Biochemist: A lone arginine sits among the glutamates of the helix at this site. The target is a LysM domain-containing protein from Pseudonocardiaceae, and the binder is an antibody Fv.

Target sequence: MAALAAAAISLVYLQASGISGVPDRTTTAHVQVGETLRDVAERSAPGSDPEAVAERISELNGLGGPDAVVRPGQALTVPDGLPAP

Starting design: VH: QVQLQQPGAELVKPGASVKLSCKASGYNFAIYTMNWVKQRPGQGLEWIGNILPHNNIINYNERFKSKATLTVDTSSSTAYMQLSSLTSDDSAVYYCARLSRYYGGGAYWGQGTLVTVSA VL: EIVMTQAAPSVPVTPGESVSISCRSSKSLLSSNGYSYLYWFLQRPGQSPQLLIYRASNRASGVPDRFSGSGSGTAFTLRISRVEAEDVGVYYCLQYATLPATFGAGTKLELK

How do they meet?

Structural biologist: That arginine, target Arg56, lies against HC Tyr32, while HC Ser100 and LC Tyr37 hydrogen-bond to target Glu59 and Glu55, respectively. HC and LC mark the binder's heavy and light chains, and residues without either label are the target's. Numbering is sequential along each chain. The structures and binding effects are all computed, not measured, and may be mistaken.

Biochemist: What does the first trial, HC Asn55Met in CDR-H2, do?

Structural biologist: It is predicted to be advantageous, and the variant becomes the incumbent, the design to build on and compare against. The asparagine's hydrogen bond to the backbone of target Leu60 gives way to methionine packing against Asn61. A flexible, nonpolar side chain may fit this helix end better. Elsewhere, HC Tyr32 gains packing with Asp24, and HC Tyr102 stops resting against Val22.

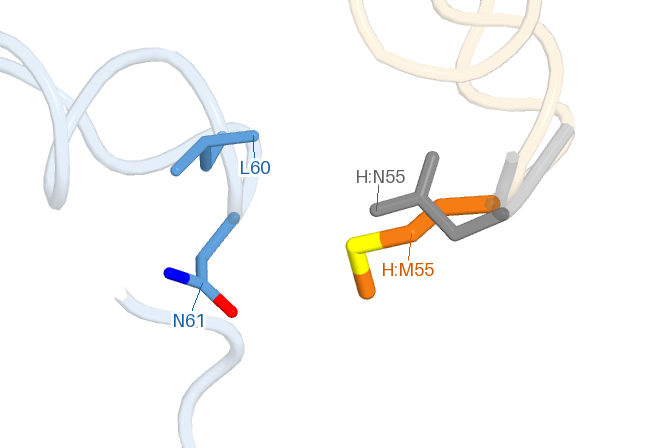
HC Asn55Met is shown near target Leu60 and Asn61, with the old side chain gray, the new one orange and target residues blue. Each close-up shows one of several predicted models, with close polar atoms joined by dashes; the text follows the consensus of the predictions, so the two can differ.

Biochemist: And HC Tyr102Trp + LC Tyr35Lys, in CDR-H3 and CDR-L1?

Structural biologist: This is expected to be a stronger binder, so both mutations carry forward. HC Tyr102 lies against target Glu55, whereas the larger tryptophan spans Glu55, Ser58, Glu59 and the loop from Gly64 to Pro66, with a backbone hydrogen bond to Glu59. LC Tyr35 only grazes Asp49, but lysine forms salt bridges with Glu51 and Glu55. The HC Tyr103 backbone also bonds to Glu59, and LC Arg55 pairs with Glu55. Broader packing and complementary charge may both help, though their shares can't be separated.

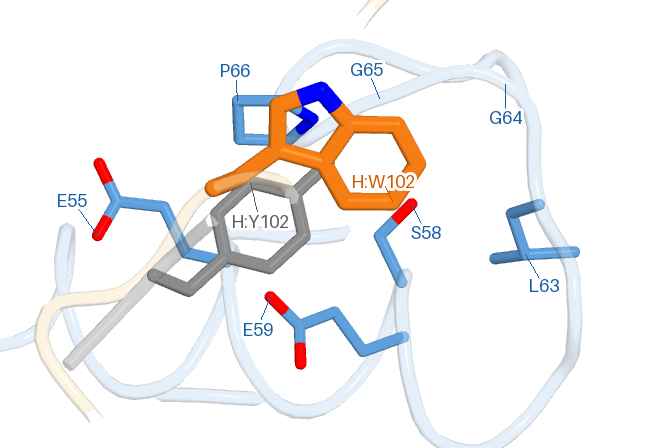
HC Tyr102Trp is shown with target Glu55, Ser58, Glu59 and Leu63 through Pro66.

Biochemist: What about HC Thr33Ser in CDR-H1?

Structural biologist: The mutation is predicted to be advantageous and joins the incumbent. It removes a methyl group, but neither residue keeps a consistent contact with the target, so the contacts don't explain the gain.

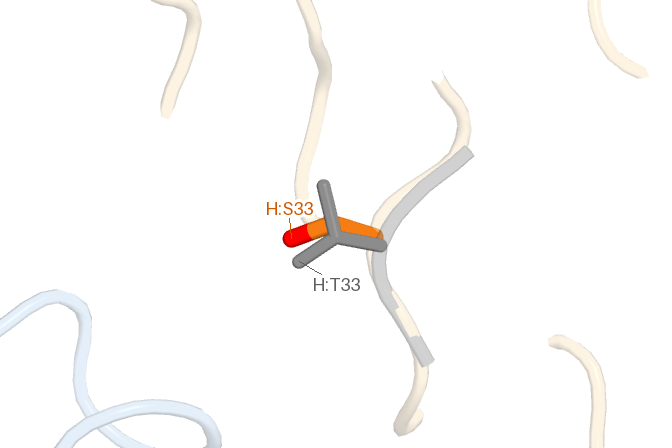
HC Thr33Ser is shown with no target residue near enough to draw.

Biochemist: How does HC Trp102Tyr + HC Tyr103Ala fare in CDR-H3?

Structural biologist: It is expected to be a weaker binder, and the incumbent stays. HC Tyr103 covers target Val22, Ala52, Glu55 and Arg56, while alanine just brushes Glu55. The new HC Tyr102 takes over Val22 and Ala52 but leaves the loop that tryptophan covers, and LC Lys35 loses its bridge to Glu55. One ring apparently cannot do the work of two.

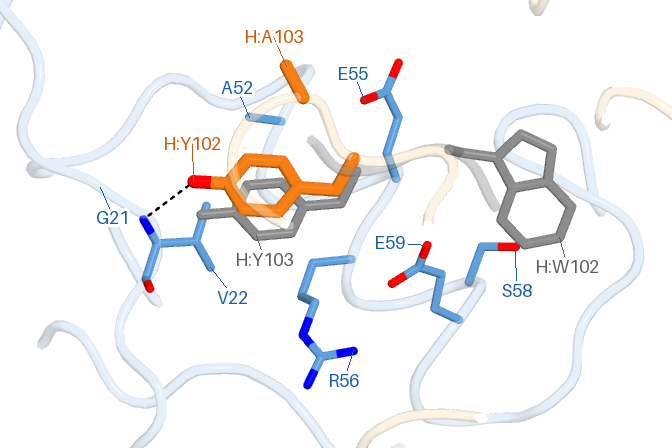
HC Trp102Tyr + HC Tyr103Ala is shown with target residues including Val22, Ala52, Glu55 and Glu59.

Biochemist: What happens with HC Tyr32His in CDR-H1?

Structural biologist: That is predicted to be damaging and isn't kept. Tyrosine hydrogen-bonds to target Asp24 and rests against both it and Arg56. Histidine hardly reaches Arg56, and the HC Ile31 backbone loses its bond to that arginine. The shorter ring probably cannot span the gap, and new contacts elsewhere, with Asn61 and Leu63, seem not to compensate.

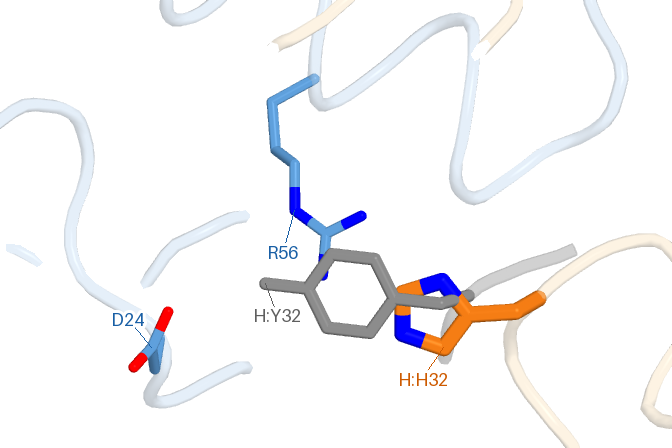
HC Tyr32His is shown beside target Asp24 and Arg56.

Biochemist: And HC Ser100His in CDR-H3?

Structural biologist: The variant is expected to be a much weaker binder than the incumbent. There, serine only skims target Glu59, and histidine makes similarly faint contact with Arg56 and Glu59. A ring might crowd the binder's loop, but the contacts don't account for so large a drop.

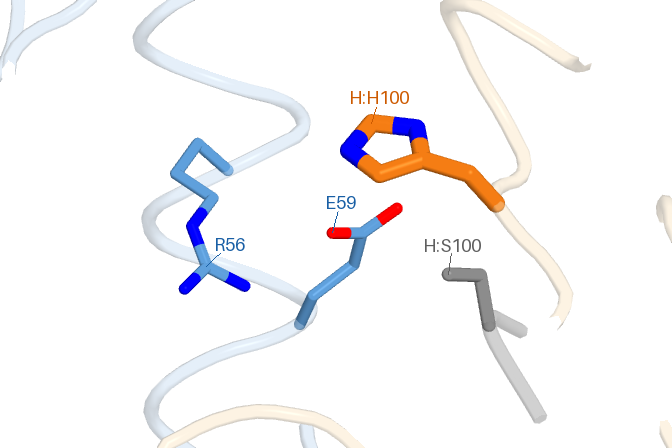
HC Ser100His is shown near target Arg56 and Glu59.

Biochemist: What comes of HC Leu52Ala in CDR-H2?

Structural biologist: It is predicted to be severely damaging and is dropped. Leucine lightly touches the target from Glu59 to Gly62. The alanine variant cannot be placed reliably, so its contacts are unknown. Perhaps leucine's bulk supports the surrounding binder loops.

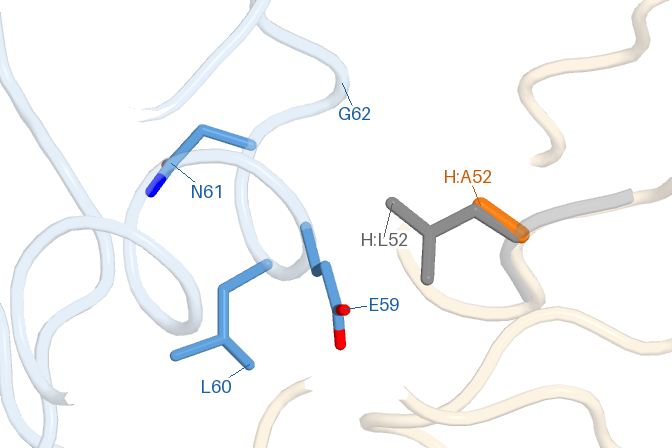
HC Leu52Ala is laid onto the earlier design's pose, beside target Glu59 through Gly62.

Biochemist: How about HC Tyr103Pro + LC Ser32Trp, in CDR-H3 and CDR-L1?

Structural biologist: A much weaker binder is expected, so neither is kept. Proline retains only target Ala52 from the tyrosine's patch, and the backbone bond to Glu59 disappears, consistent with proline lacking an amide hydrogen. LC Trp32 trades serine's hydrogen bond to Asp67 for packing against Arg38, Pro66 and Asp67 and a bond to the Pro66 backbone. HC Trp102 shifts toward Val22 and Arg56. The rearranged CDR-H3 may outweigh those gains, but either mutation could be responsible.

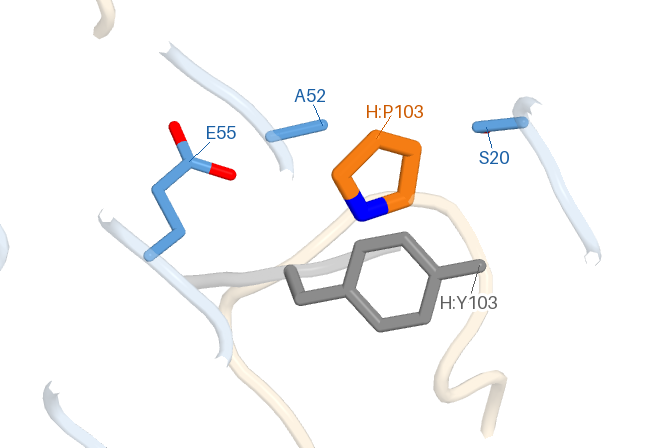
HC Tyr103Pro is shown near target Ser20, Ala52 and Glu55, with the old binder laid onto the new pose.

Biochemist: And HC His54Trp + HC Trp102Gln, in CDR-H2 and CDR-H3?

Structural biologist: Together they are predicted to be highly damaging, and the incumbent holds. HC His54 bonds to the backbone of target Leu60 and lies against Thr77, while HC Trp102 covers both helix and loop. No trustworthy pose emerges for the variant, so crowding at the first position and lost packing at the second are only guesses.

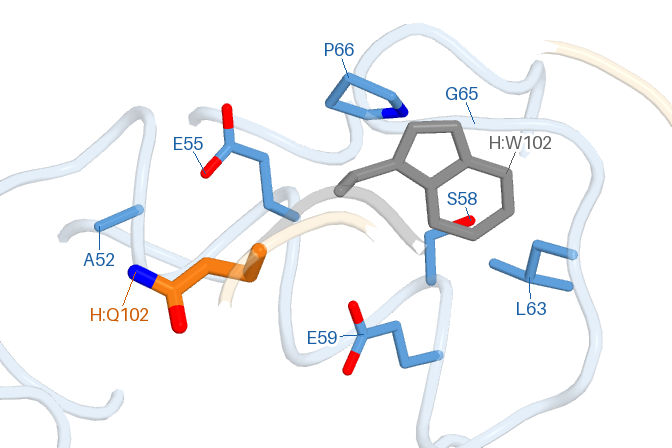
HC Trp102Gln is laid onto the earlier design's pose, near target residues including Glu55, Ser58, Glu59 and Pro66.

Biochemist: What does HC Trp102Met + HC Tyr103Glu give?

Structural biologist: It is expected to be a weaker binder and is set aside. Methionine leaves the tryptophan's site for target Val22, Ala52, Glu55 and Arg56, the tyrosine's former patch, while glutamate finds no lasting partner. A negative charge plausibly suits this acidic helix poorly, although both rings are lost too.

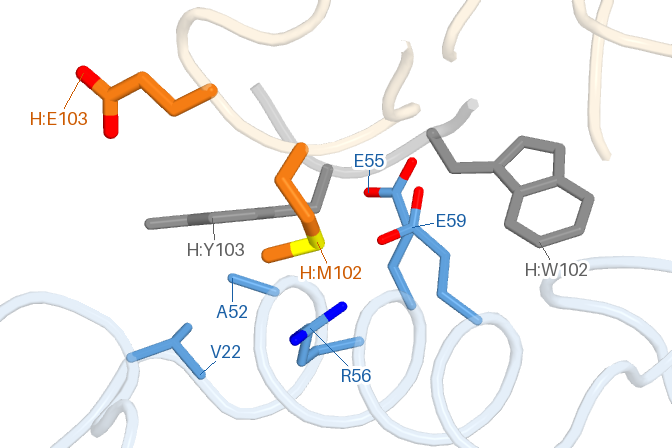
HC Trp102Met + HC Tyr103Glu is shown near target Val22, Ala52, Glu55, Arg56 and Glu59, with the old binder laid onto the new pose.

Biochemist: How does the trial of HC Leu52Thr + HC Trp102Arg turn out?

Structural biologist: The pair is predicted to be very damaging and goes no further. Threonine, like leucine, makes only glancing contact. Arginine gives up the tryptophan's packing and sits near target Arg56, where like charges may repel. The pose shifts, gaining contacts at Asn61 and Gly62 but breaking the hydrogen bonds from HC Ile31 to Arg56 and HC Tyr32 to Asp24. Even on an acidic surface, the placement of a positive charge seems to matter.

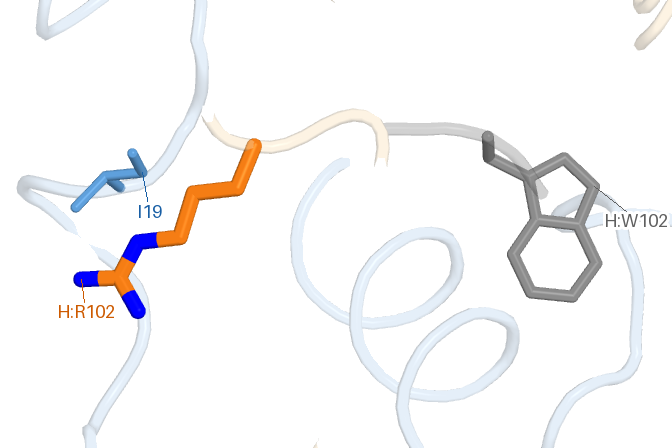
HC Trp102Arg is shown near target Ile19, with the old binder laid onto the new pose.

Biochemist: What about HC Trp102Phe + HC Tyr103Gln?

Structural biologist: Against the incumbent, this is expected to be a far weaker binder. Phenylalanine settles on target Val22, Glu55 and Arg56, away from the loop around Gly65, and glutamine keeps only a slight touch on Glu55. Again, a single aromatic residue appears unable to cover both patches.

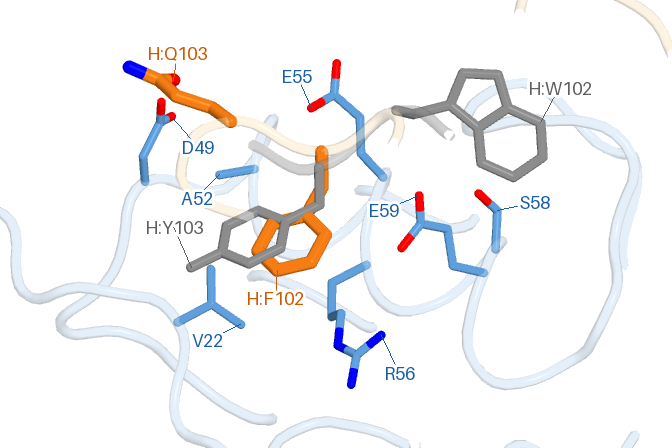
HC Trp102Phe + HC Tyr103Gln is shown with target residues including Val22, Glu55, Arg56 and Glu59.

Biochemist: And LC Ser31Asn + LC Tyr37Met in CDR-L1?

Structural biologist: These are predicted to be strongly damaging, and neither carries forward. LC Ser31 grazes target Asp67, whereas asparagine hydrogen-bonds to Glu55. Methionine, however, loses the tyrosine's hydrogen bond and packing with Glu55. HC Tyr103 also lets go of Glu55 and Glu59, suggesting that the new bond is no substitute for a ring that may help organize the interface.

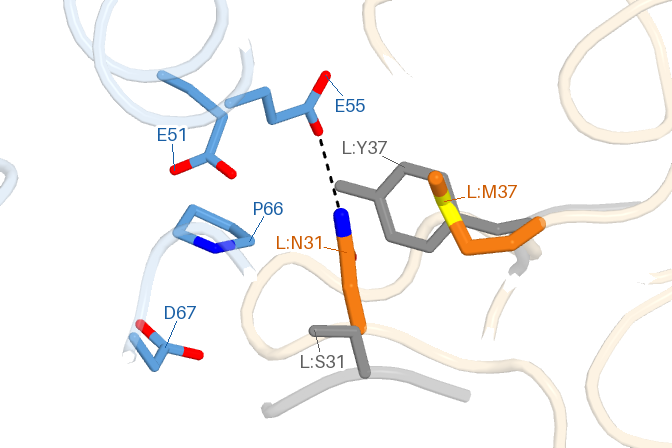
LC Ser31Asn + LC Tyr37Met is shown with target Glu51, Glu55, Pro66 and Asp67.

Biochemist: What follows from HC Arg101Trp + LC Ser32Ala, in CDR-H3 and CDR-L1?

Structural biologist: The result is expected to be a much weaker binder, leaving the incumbent in place. HC Arg101 bonds through its backbone to target Glu59; tryptophan instead lies against Glu55, Gly65 and Pro66. It may displace HC Trp102, which moves toward Val22 and Arg56 and loses its own backbone bond to Glu59. LC Ala32 lacks serine's hydroxyl but still bonds to Asp67 through its backbone.

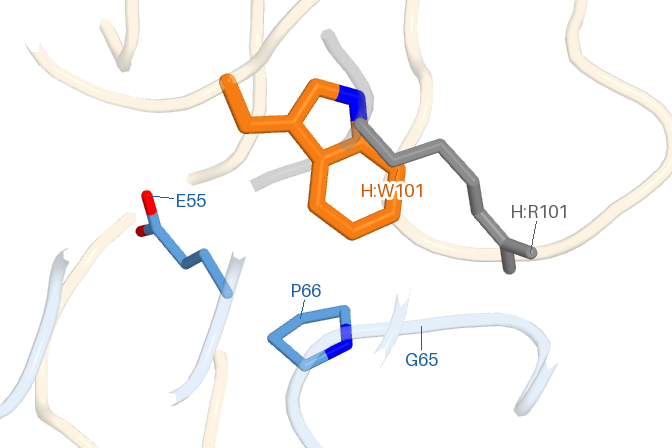
HC Arg101Trp is shown near target Glu55, Gly65 and Pro66, with the old binder laid onto the new pose.

Biochemist: And HC Ile31Asn + LC Tyr37Leu, in CDR-H1 and CDR-L1?

Structural biologist: That combination is predicted to be severely damaging and isn't kept. Asparagine preserves isoleucine's backbone bond to target Arg56 and its packing with Leu60. Leucine loses the tyrosine's hold on Glu55, while HC Tyr103 slips off Glu55 and LC Lys35 loses its bridge to Glu51. The contacts point toward the light-chain mutation, though no trial isolates it.

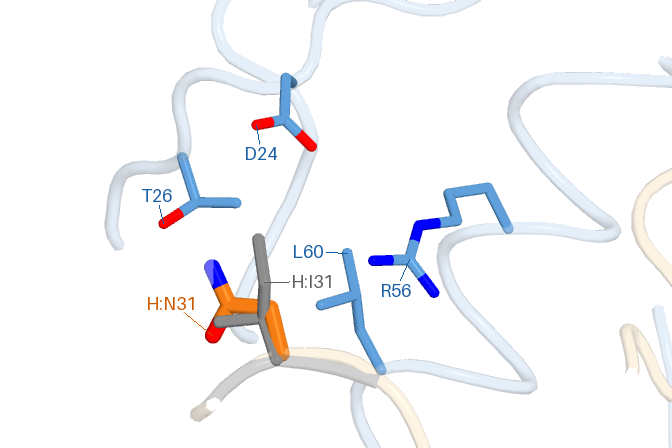
HC Ile31Asn is shown with target Asp24, Thr26, Arg56 and Leu60.

Biochemist: Which design comes out best overall?

Structural biologist: The one carrying HC Thr33Ser + HC Asn55Met + HC Tyr102Trp + LC Tyr35Lys, which is expected to be a much stronger binder than the start and has a confidently predicted interface.

Its sequence is: VH: QVQLQQPGAELVKPGASVKLSCKASGYNFAIYSMNWVKQRPGQGLEWIGNILPHMNIINYNERFKSKATLTVDTSSSTAYMQLSSLTSDDSAVYYCARLSRWYGGGAYWGQGTLVTVSA VL: EIVMTQAAPSVPVTPGESVSISCRSSKSLLSSNGKSYLYWFLQRPGQSPQLLIYRASNRASGVPDRFSGSGSGTAFTLRISRVEAEDVGVYYCLQYATLPATFGAGTKLELK

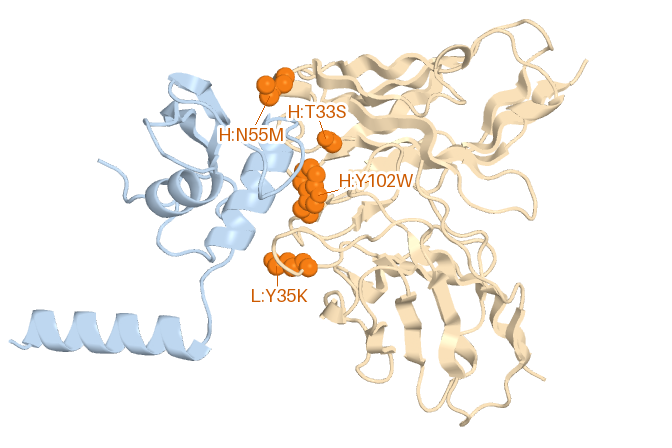
The final complex is shown with the target pale blue, the binder pale orange and side chains that differ from the start as orange spheres.

Biochemist: So what does this target want from a binder?

Structural biologist: The predictions favor adjacent aromatics across the helix: HC Trp102 reaching the loop around target Gly65, and HC Tyr103 covering Val22, Ala52 and Arg56. Their backbones, with that of HC Arg101, bond to Glu59. Target Glu55 is best met by LC Tyr37 and the positive charges of LC Arg55 and LC Lys35, the lysine also reaching Glu51. Around that core, the favored design has HC Tyr32 at Asp24, HC His54 at Leu60, HC Met55 at Asn61 and LC Ser32 at Asp67. Small HC Ser33 and HC Ser100 and bulkier HC Leu52 are preferred despite little or no contact.

The predictions argue against shortening HC Tyr32. Less certainly, because those mutations come in pairs, they also disfavor replacing either central aromatic or LC Tyr37, adding a competing ring at HC position 101, or putting a positive charge beside target Arg56.